# Side-chain substitutions in a minibinder against a periplasmic heavy metal sensor

The site considered here, on a periplasmic heavy metal sensor from Pseudomonadota, mixes hydrophobic side chains with charges of both signs across helices and loops. A binder must cover the nonpolar surface while finding partners for the polar groups it shields from water. All structures and outcomes below are computed, and any effect on binding awaits experimental confirmation.

Target sequence: MVNALVLALTTALPAFAQATESPYTSIQGREIKALSQERVDSYVEGHGMGLALAAELNGYPGPKHVLELQQDLDLSGDQKTATKAIFTEMNMAAKALGAEIVALELELDRLFSSRAMDDETLRVKTGRIAQLEGKLRAAHLLAHLKMMNVLRTEQVERYSQLRGYGSGEHHGNHHSMKHHQKN

Starting design: MIDELSPEELLELVEEMWDAGVDFRDPAQIRAWLEWRYGLPGAFTDEDLELVRRRKKMYFDDF

This is the structural model for those sequences.
Amino acid sequence: MVNALVLALTTALPAFAQATESPYTSIQGREIKALSQERVDSYVEGHGMGLALAAELNGYPGPKHVLELQQDLDLSGDQKTATKAIFTEMNMAAKALGAEIVALELELDRLFSSRAMDDETLRVKTGRIAQLEGKLRAAHLLAHLKMMNVLRTEQVERYSQLRGYGSGEHHGNHHSMKHHQKN
Amino acid sequence: MIDELSPEELLELVEEMWDAGVDFRDPAQIRAWLEWRYGLPGAFTDEDLELVRRRKKMYFDDF
């Protein structure tokens, strides 16, 4: 079983407390201390950040991978055009929402660092950030939902096979991590 | 080390690192976080770091 690493850590707490400087010390230099540069870039560029997993892993293909698989899925010209439109609409919305979230996170950080934060401002800004995060997740999930009006049932099933989600003859699926393991 | 984790355990680890603000594009941040989290300086190979990075990429950058 793989829990040996976890168990060892629970017994090693004293050694941890003695040995390793907190990585939070290096984070103190960030412009937005709560966001890595990778996360800032992901917001600004409209990356999925796992927000569409509820659709993708339950049989709702996303437009980006549908386009990448367009030959294997035998997409018609109309389907290609519709899929590109869904992707572009989602990406434009995600970029706009992401930029707004980053701007508010920066404001939040600056209010704390300048000691200017108060209860009302905190609630307003965190509430607005939560609102925008909900819209961002919805933008990604909606794109997957719209794809179901573009693809035929047979194409959706083929997509799942190509992505390695289904059973049967799996080509790429077996390369994920079961690790061969032993290695 | 990391190769001994089940797929579920590796995903949970990646989610913890994501929530902690690790920049997965930077192997030094991955290594520093793992060494701190487990108290095991020097215990993580480049292969361990790559397994973490690949798992993160599967679930946080696709759509």

The 63-residue binder has three helices and is the first running best. Its Trp18 and Phe60 rest on the target's Met49, while its Arg25 and Lys56 form salt bridges with the target's Asp41 and Glu38, respectively. Every substitution is made in the binder.

## 1. Leu11 to Lys, Glu15 to Gln and Tyr38 to Phe

This variant scores above the starting design and becomes the running best. Positions 11 and 15, in helix 1, have no stable target contact before or after. In helix 2, Phe38 lies against the target's Leu9, a nonpolar pairing that tyrosine did not make. Elsewhere, binder Asp61 and Phe63 gain contacts with the target's Gly50 and Ala52, while binder Tyr59 loses its packing on the target's Leu53. No single substitution can take the credit.

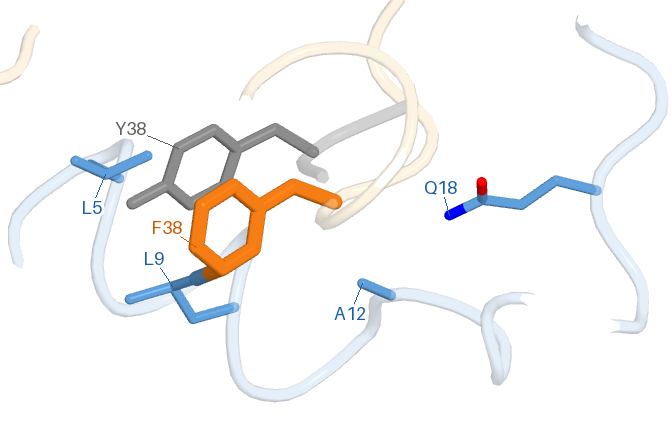
Tyr38 to Phe near the target's Leu5 and Leu9, with the old side chain gray, the new one orange and target residues blue. In every panel, a dashed line is a polar contact in that particular model; the text counts only contacts that most of the models share.

## 2. Asp23 to Arg, Trp36 to Glu and Asp62 to Gln

Together these score far below the running best and are discarded. No reliable pose is predicted, so only the old contacts can be described. Loop residue Asp23 hydrogen-bonds to the backbone of the target's Glu38, and Trp36 in helix 2 covers the target's Ser22, Pro23 and Tyr24. Asp62, near the binder's C-terminus, forms a salt bridge with the target's Lys64. Disturbing any of the three could be responsible.

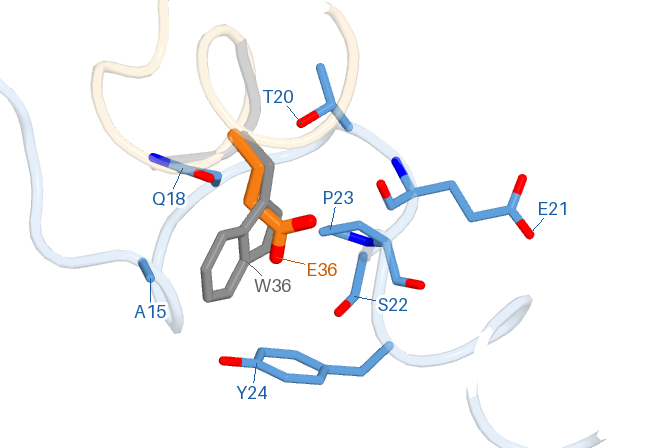
Trp36 to Glu, overlaid on the earlier pose, beside the target's Ser22, Pro23 and Tyr24.

## 3. Gln29 to Tyr

The variant scores above the running best and replaces it. Glutamine, in helix 2, hydrogen-bonded to the target's Arg30. Tyrosine instead bonds to the backbone of the target's Pro23 and packs against that proline and Ile27. The ring probably helps by covering nonpolar surface while retaining a polar group.

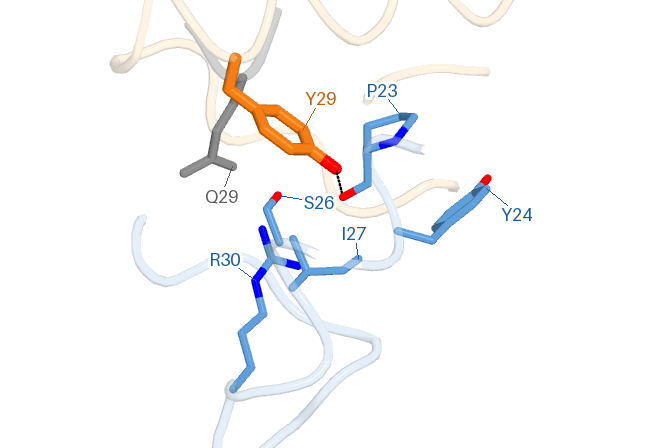
Gln29 to Tyr beside the target's Pro23, Ile27 and Arg30.

## 4. Tyr29 to Gln, Arg37 to Lys and Arg55 to Met

This combination scores below the running best and is dropped. The pose moves, and Gln29 recovers the bond to the target's Arg30 at the expense of the ring's contacts. Position 37 in helix 2 remains without a stable partner, and position 55 in helix 3 loses a marginal contact with the target's Gln181. Given variant 3, losing tyrosine is a likely contributor.

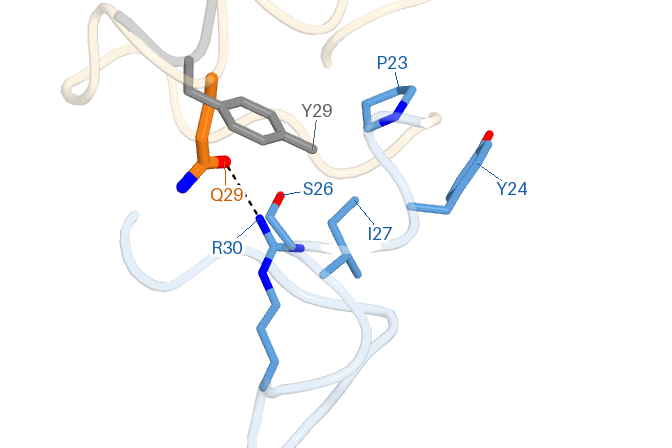
Tyr29 to Gln beside the target's Pro23, Ile27 and Arg30.

## 5. Glu4 to Arg

Reversing this charge leaves the design level with the running best, which stands. Neither side chain makes a lasting target contact from the N-terminal loop, which may explain the tolerance.

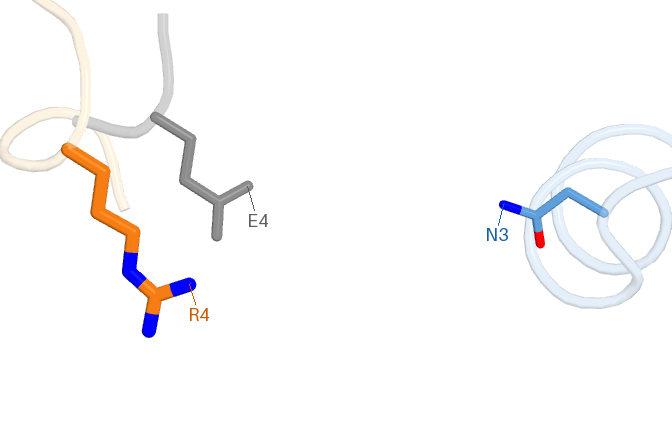
Glu4 to Arg near the target's Asn3.

## 6. Tyr59 to Phe

The variant scores about the same as the running best and is not kept. Both rings, in helix 3, only graze the target's Gly50 and Leu53, so the hydroxyl appears dispensable. Binder Phe63 gains a backbone hydrogen bond with the target's His65, without evident benefit.

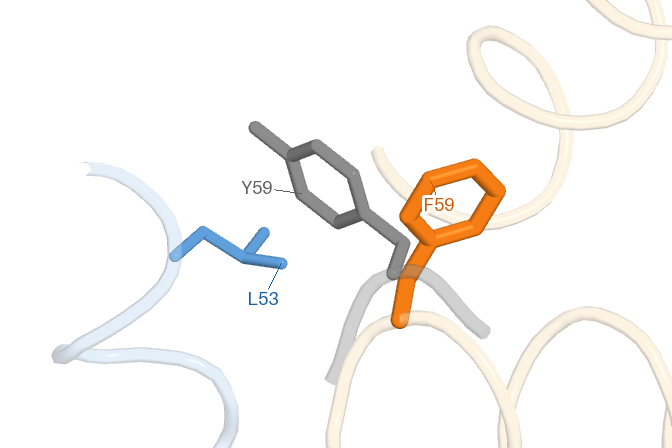
Tyr59 to Phe near the target's Leu53.

## 7. Phe38 to Tyr

Restoring tyrosine makes little difference, and Phe38 stays. Phenylalanine packs on the target's Leu5 in this comparison, whereas tyrosine just brushes its Leu9. The tie suggests that this position alone does not account for the gain in variant 1.

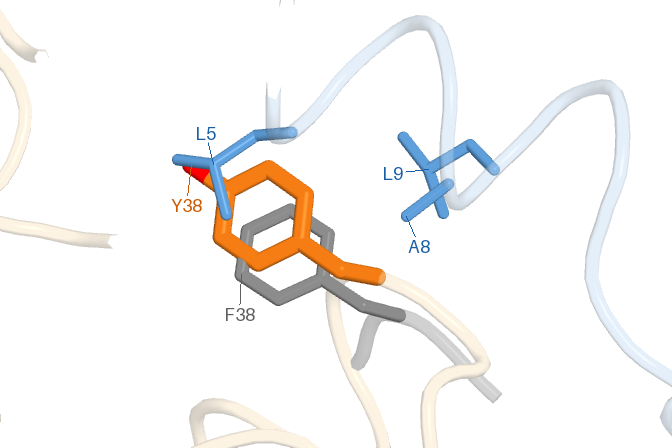
Phe38 to Tyr near the target's Leu5, Ala8 and Leu9.

## 8. Val14 to Ile

Isoleucine scores above the running best and is carried forward. Neither residue has a stable target contact from helix 1, so the interface offers no explanation. The extra carbon might improve the binder's internal packing.

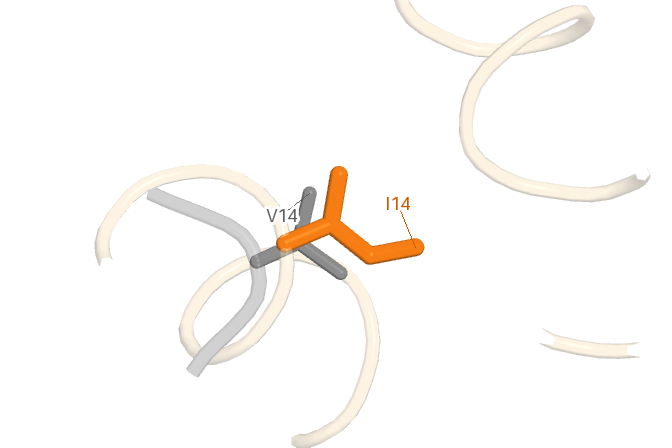
Val14 to Ile, with no target residue close enough to draw.

## 9. Tyr59 to Phe

With Ile14 present, this substitution again ties with the running best and is left out. Either ring only skims the target's Gly50 and Leu53. Binder Phe38 picks up a contact with the target's Leu9, to no clear effect.

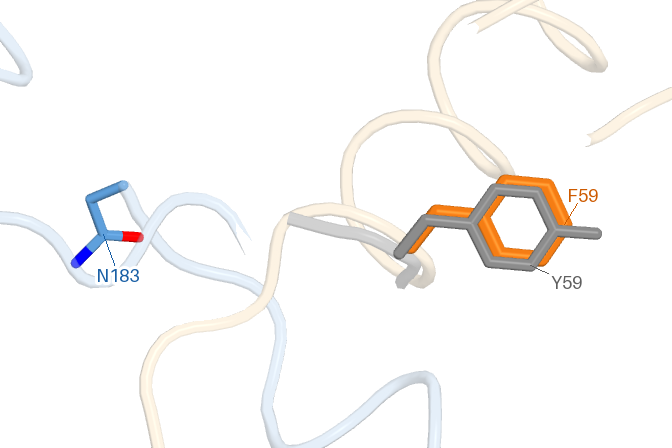
Tyr59 to Phe near the target's Asn183.

## 10. Phe63 to Tyr

Adding a hydroxyl to the C-terminal ring puts the variant below the running best, so Phe63 remains. Both rings contact the target's Leu53, Glu56 and His144. Tyrosine adds the target's His65 but loses Ala52 and a backbone hydrogen bond with Lys64. Elsewhere, binder Phe38 gains the target's Leu9 and binder Trp36 loses the target's Tyr24. The hydroxyl may force the terminal ring into a poorer position.

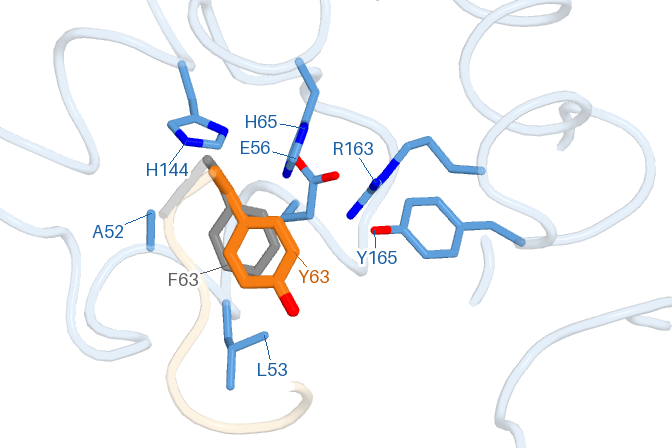
Phe63 to Tyr among the target's Ala52, Leu53, Glu56, His65 and His144.

## 11. Gly39 to Ser

Serine scores on a par with the running best and is not adopted. This loop position swaps a glancing contact with the target's Ala12 for one with Leu13, and neither seems to contribute much.

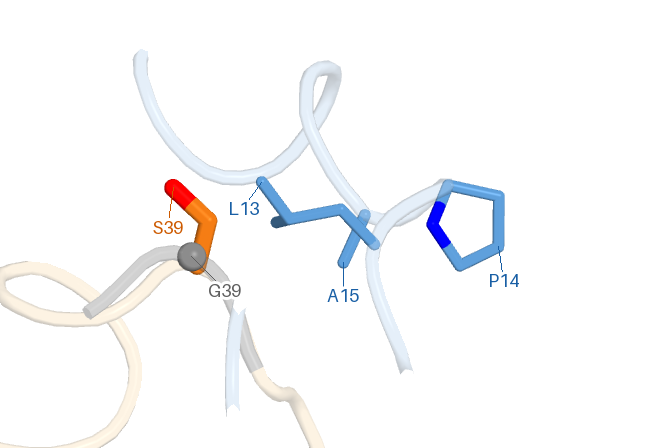
Gly39 to Ser near the target's Leu13, Pro14 and Ala15.

## 12. Glu9 to Val

The result is indistinguishable from the running best, so Glu9 is retained. Glutamate in helix 1 had no regular partner, and valine scarcely reaches the target's Leu9. Binder Met1, Glu4 and Phe38 gain contacts with the target's Leu5, Asn3 and Leu9, respectively, but these bring no apparent advantage.

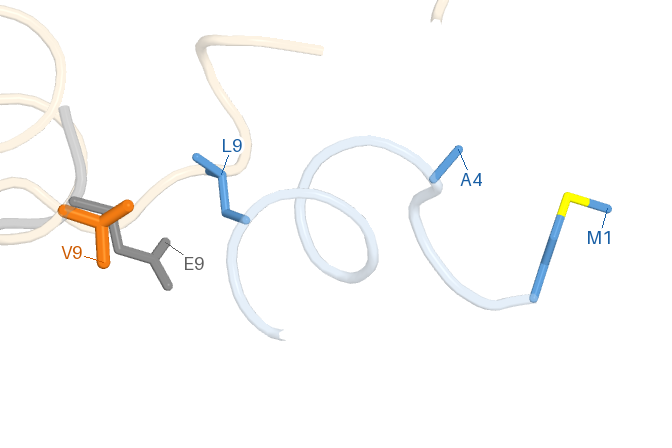
Glu9 to Val near the target's Met1, Ala4 and Leu9.

## 13. Arg25 to Glu

This charge reversal falls far below the running best and is rejected. Arginine, in the loop before helix 2, lies against the target's Glu38 and pairs with its Asp41. Glutamate forfeits that salt bridge and places a negative charge beside the target's Glu38. The pose changes, and binder Asp23 loses its packing and hydrogen bond with the same residue. Repulsion and the lost ion pair are the likely causes.

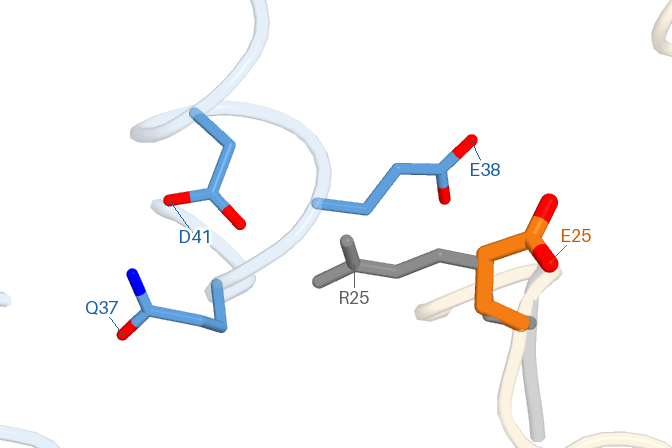
Arg25 to Glu beside the target's Glu38 and Asp41.

## 14. Asp62 to Tyr

The variant scores far below the running best and is set aside. Aspartate pairs with the target's Lys64, packs against His47 and hydrogen-bonds with Gly48 and His65. Tyrosine merely rests on the target's His65, and the binder repositions. Binder Asp61 loses its bonds to the target's Gly50 and Arg163, and binder Phe63 its backbone bond to the target's Lys64. A short, charged side chain appears to anchor the whole tail.

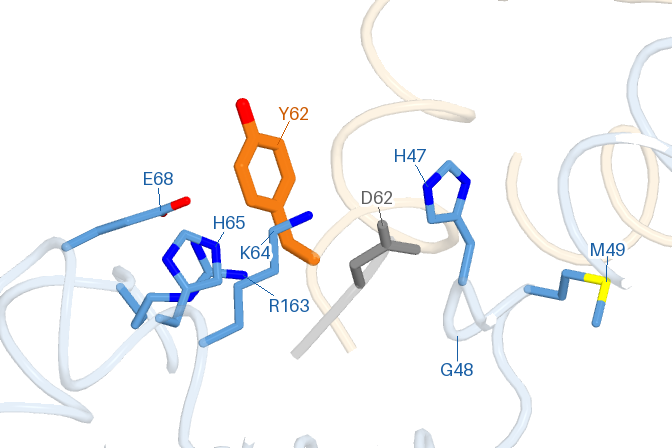
Asp62 to Tyr among the target's His47, Gly48, Lys64 and His65.

## 15. Ile30 to Met

Methionine scores above the running best and takes over. Neither side chain engages the target steadily from helix 2. However, binder Trp18 and Phe24 now pack on the target's Glu38, and binder Asp61 gains packing on the target's His65 while losing its backbone bond to Gly50. The benefit may be indirect, through a small adjustment of the binder's fold.

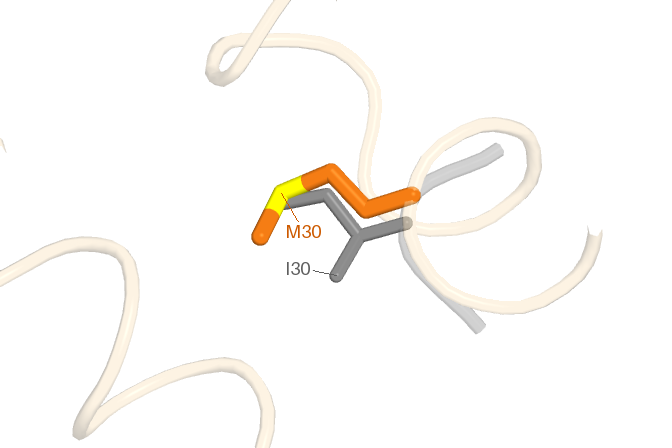
Ile30 to Met, with no target residue close enough to draw.

## 16. Lys56 to Arg

Arginine scores far below the running best, and Lys56 is kept. Both residues, in helix 3, form a salt bridge with the target's Glu38. Binder Trp18 loses its packing on that glutamate, while binder Asp61 regains its bond to the target's Gly50. These changes hardly explain so large a drop, although the broader guanidinium group may fit poorly.

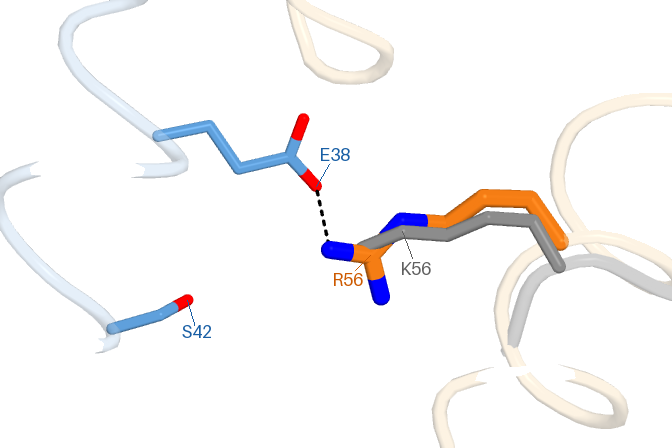
Lys56 to Arg beside the target's Glu38 and Ser42.

## What the target asks of a binder

The overall best is variant 15, which scores far above the starting design and has a confidently predicted interface. It carries Lys11, Ile14, Gln15, Tyr29, Met30 and Phe38.

Final design: MIDELSPEELKELIQEMWDAGVDFRDPAYMRAWLEWRFGLPGAFTDEDLELVRRRKKMYFDDF

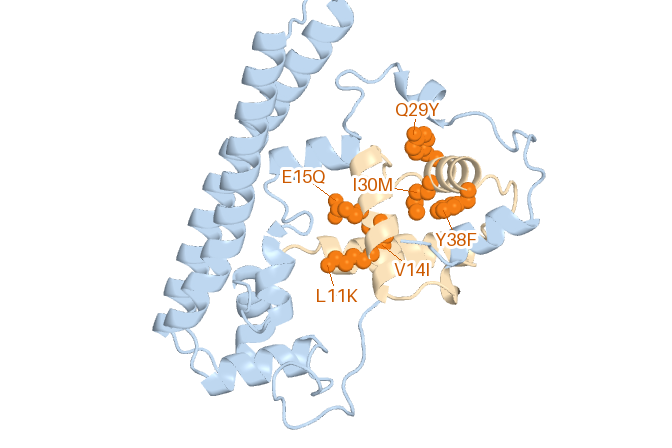
The final complex, with the target pale blue, the binder pale orange and side chains that differ from the start as orange spheres.

Around the target's acidic Glu38 and Asp41, the predictions favor binder Arg25 and Lys56. Near the target's Lys64 and Arg163, they favor an acidic tail, with Asp62 as the apparent anchor and Asp61 beside it.

Aromatic side chains cover the nonpolar patches. Binder Tyr29, Trp33 and Trp36 gather around the target's Pro23, binder Trp18 and Phe60 cover its Met49, and binder Phe63 meets its Leu53 and His144. Among these, only positions 29 and 63 are tested singly. Away from the interface, Ile14 and Met30 are also preferred, whereas positions 4, 9, 38, 39 and 59 tolerate the alternatives tried.

The predictions argue against an acid at binder position 25 and a bulky neutral ring at 62. They also disfavor arginine at 56 and tyrosine at 63, where even a close chemical relative is a poorer choice.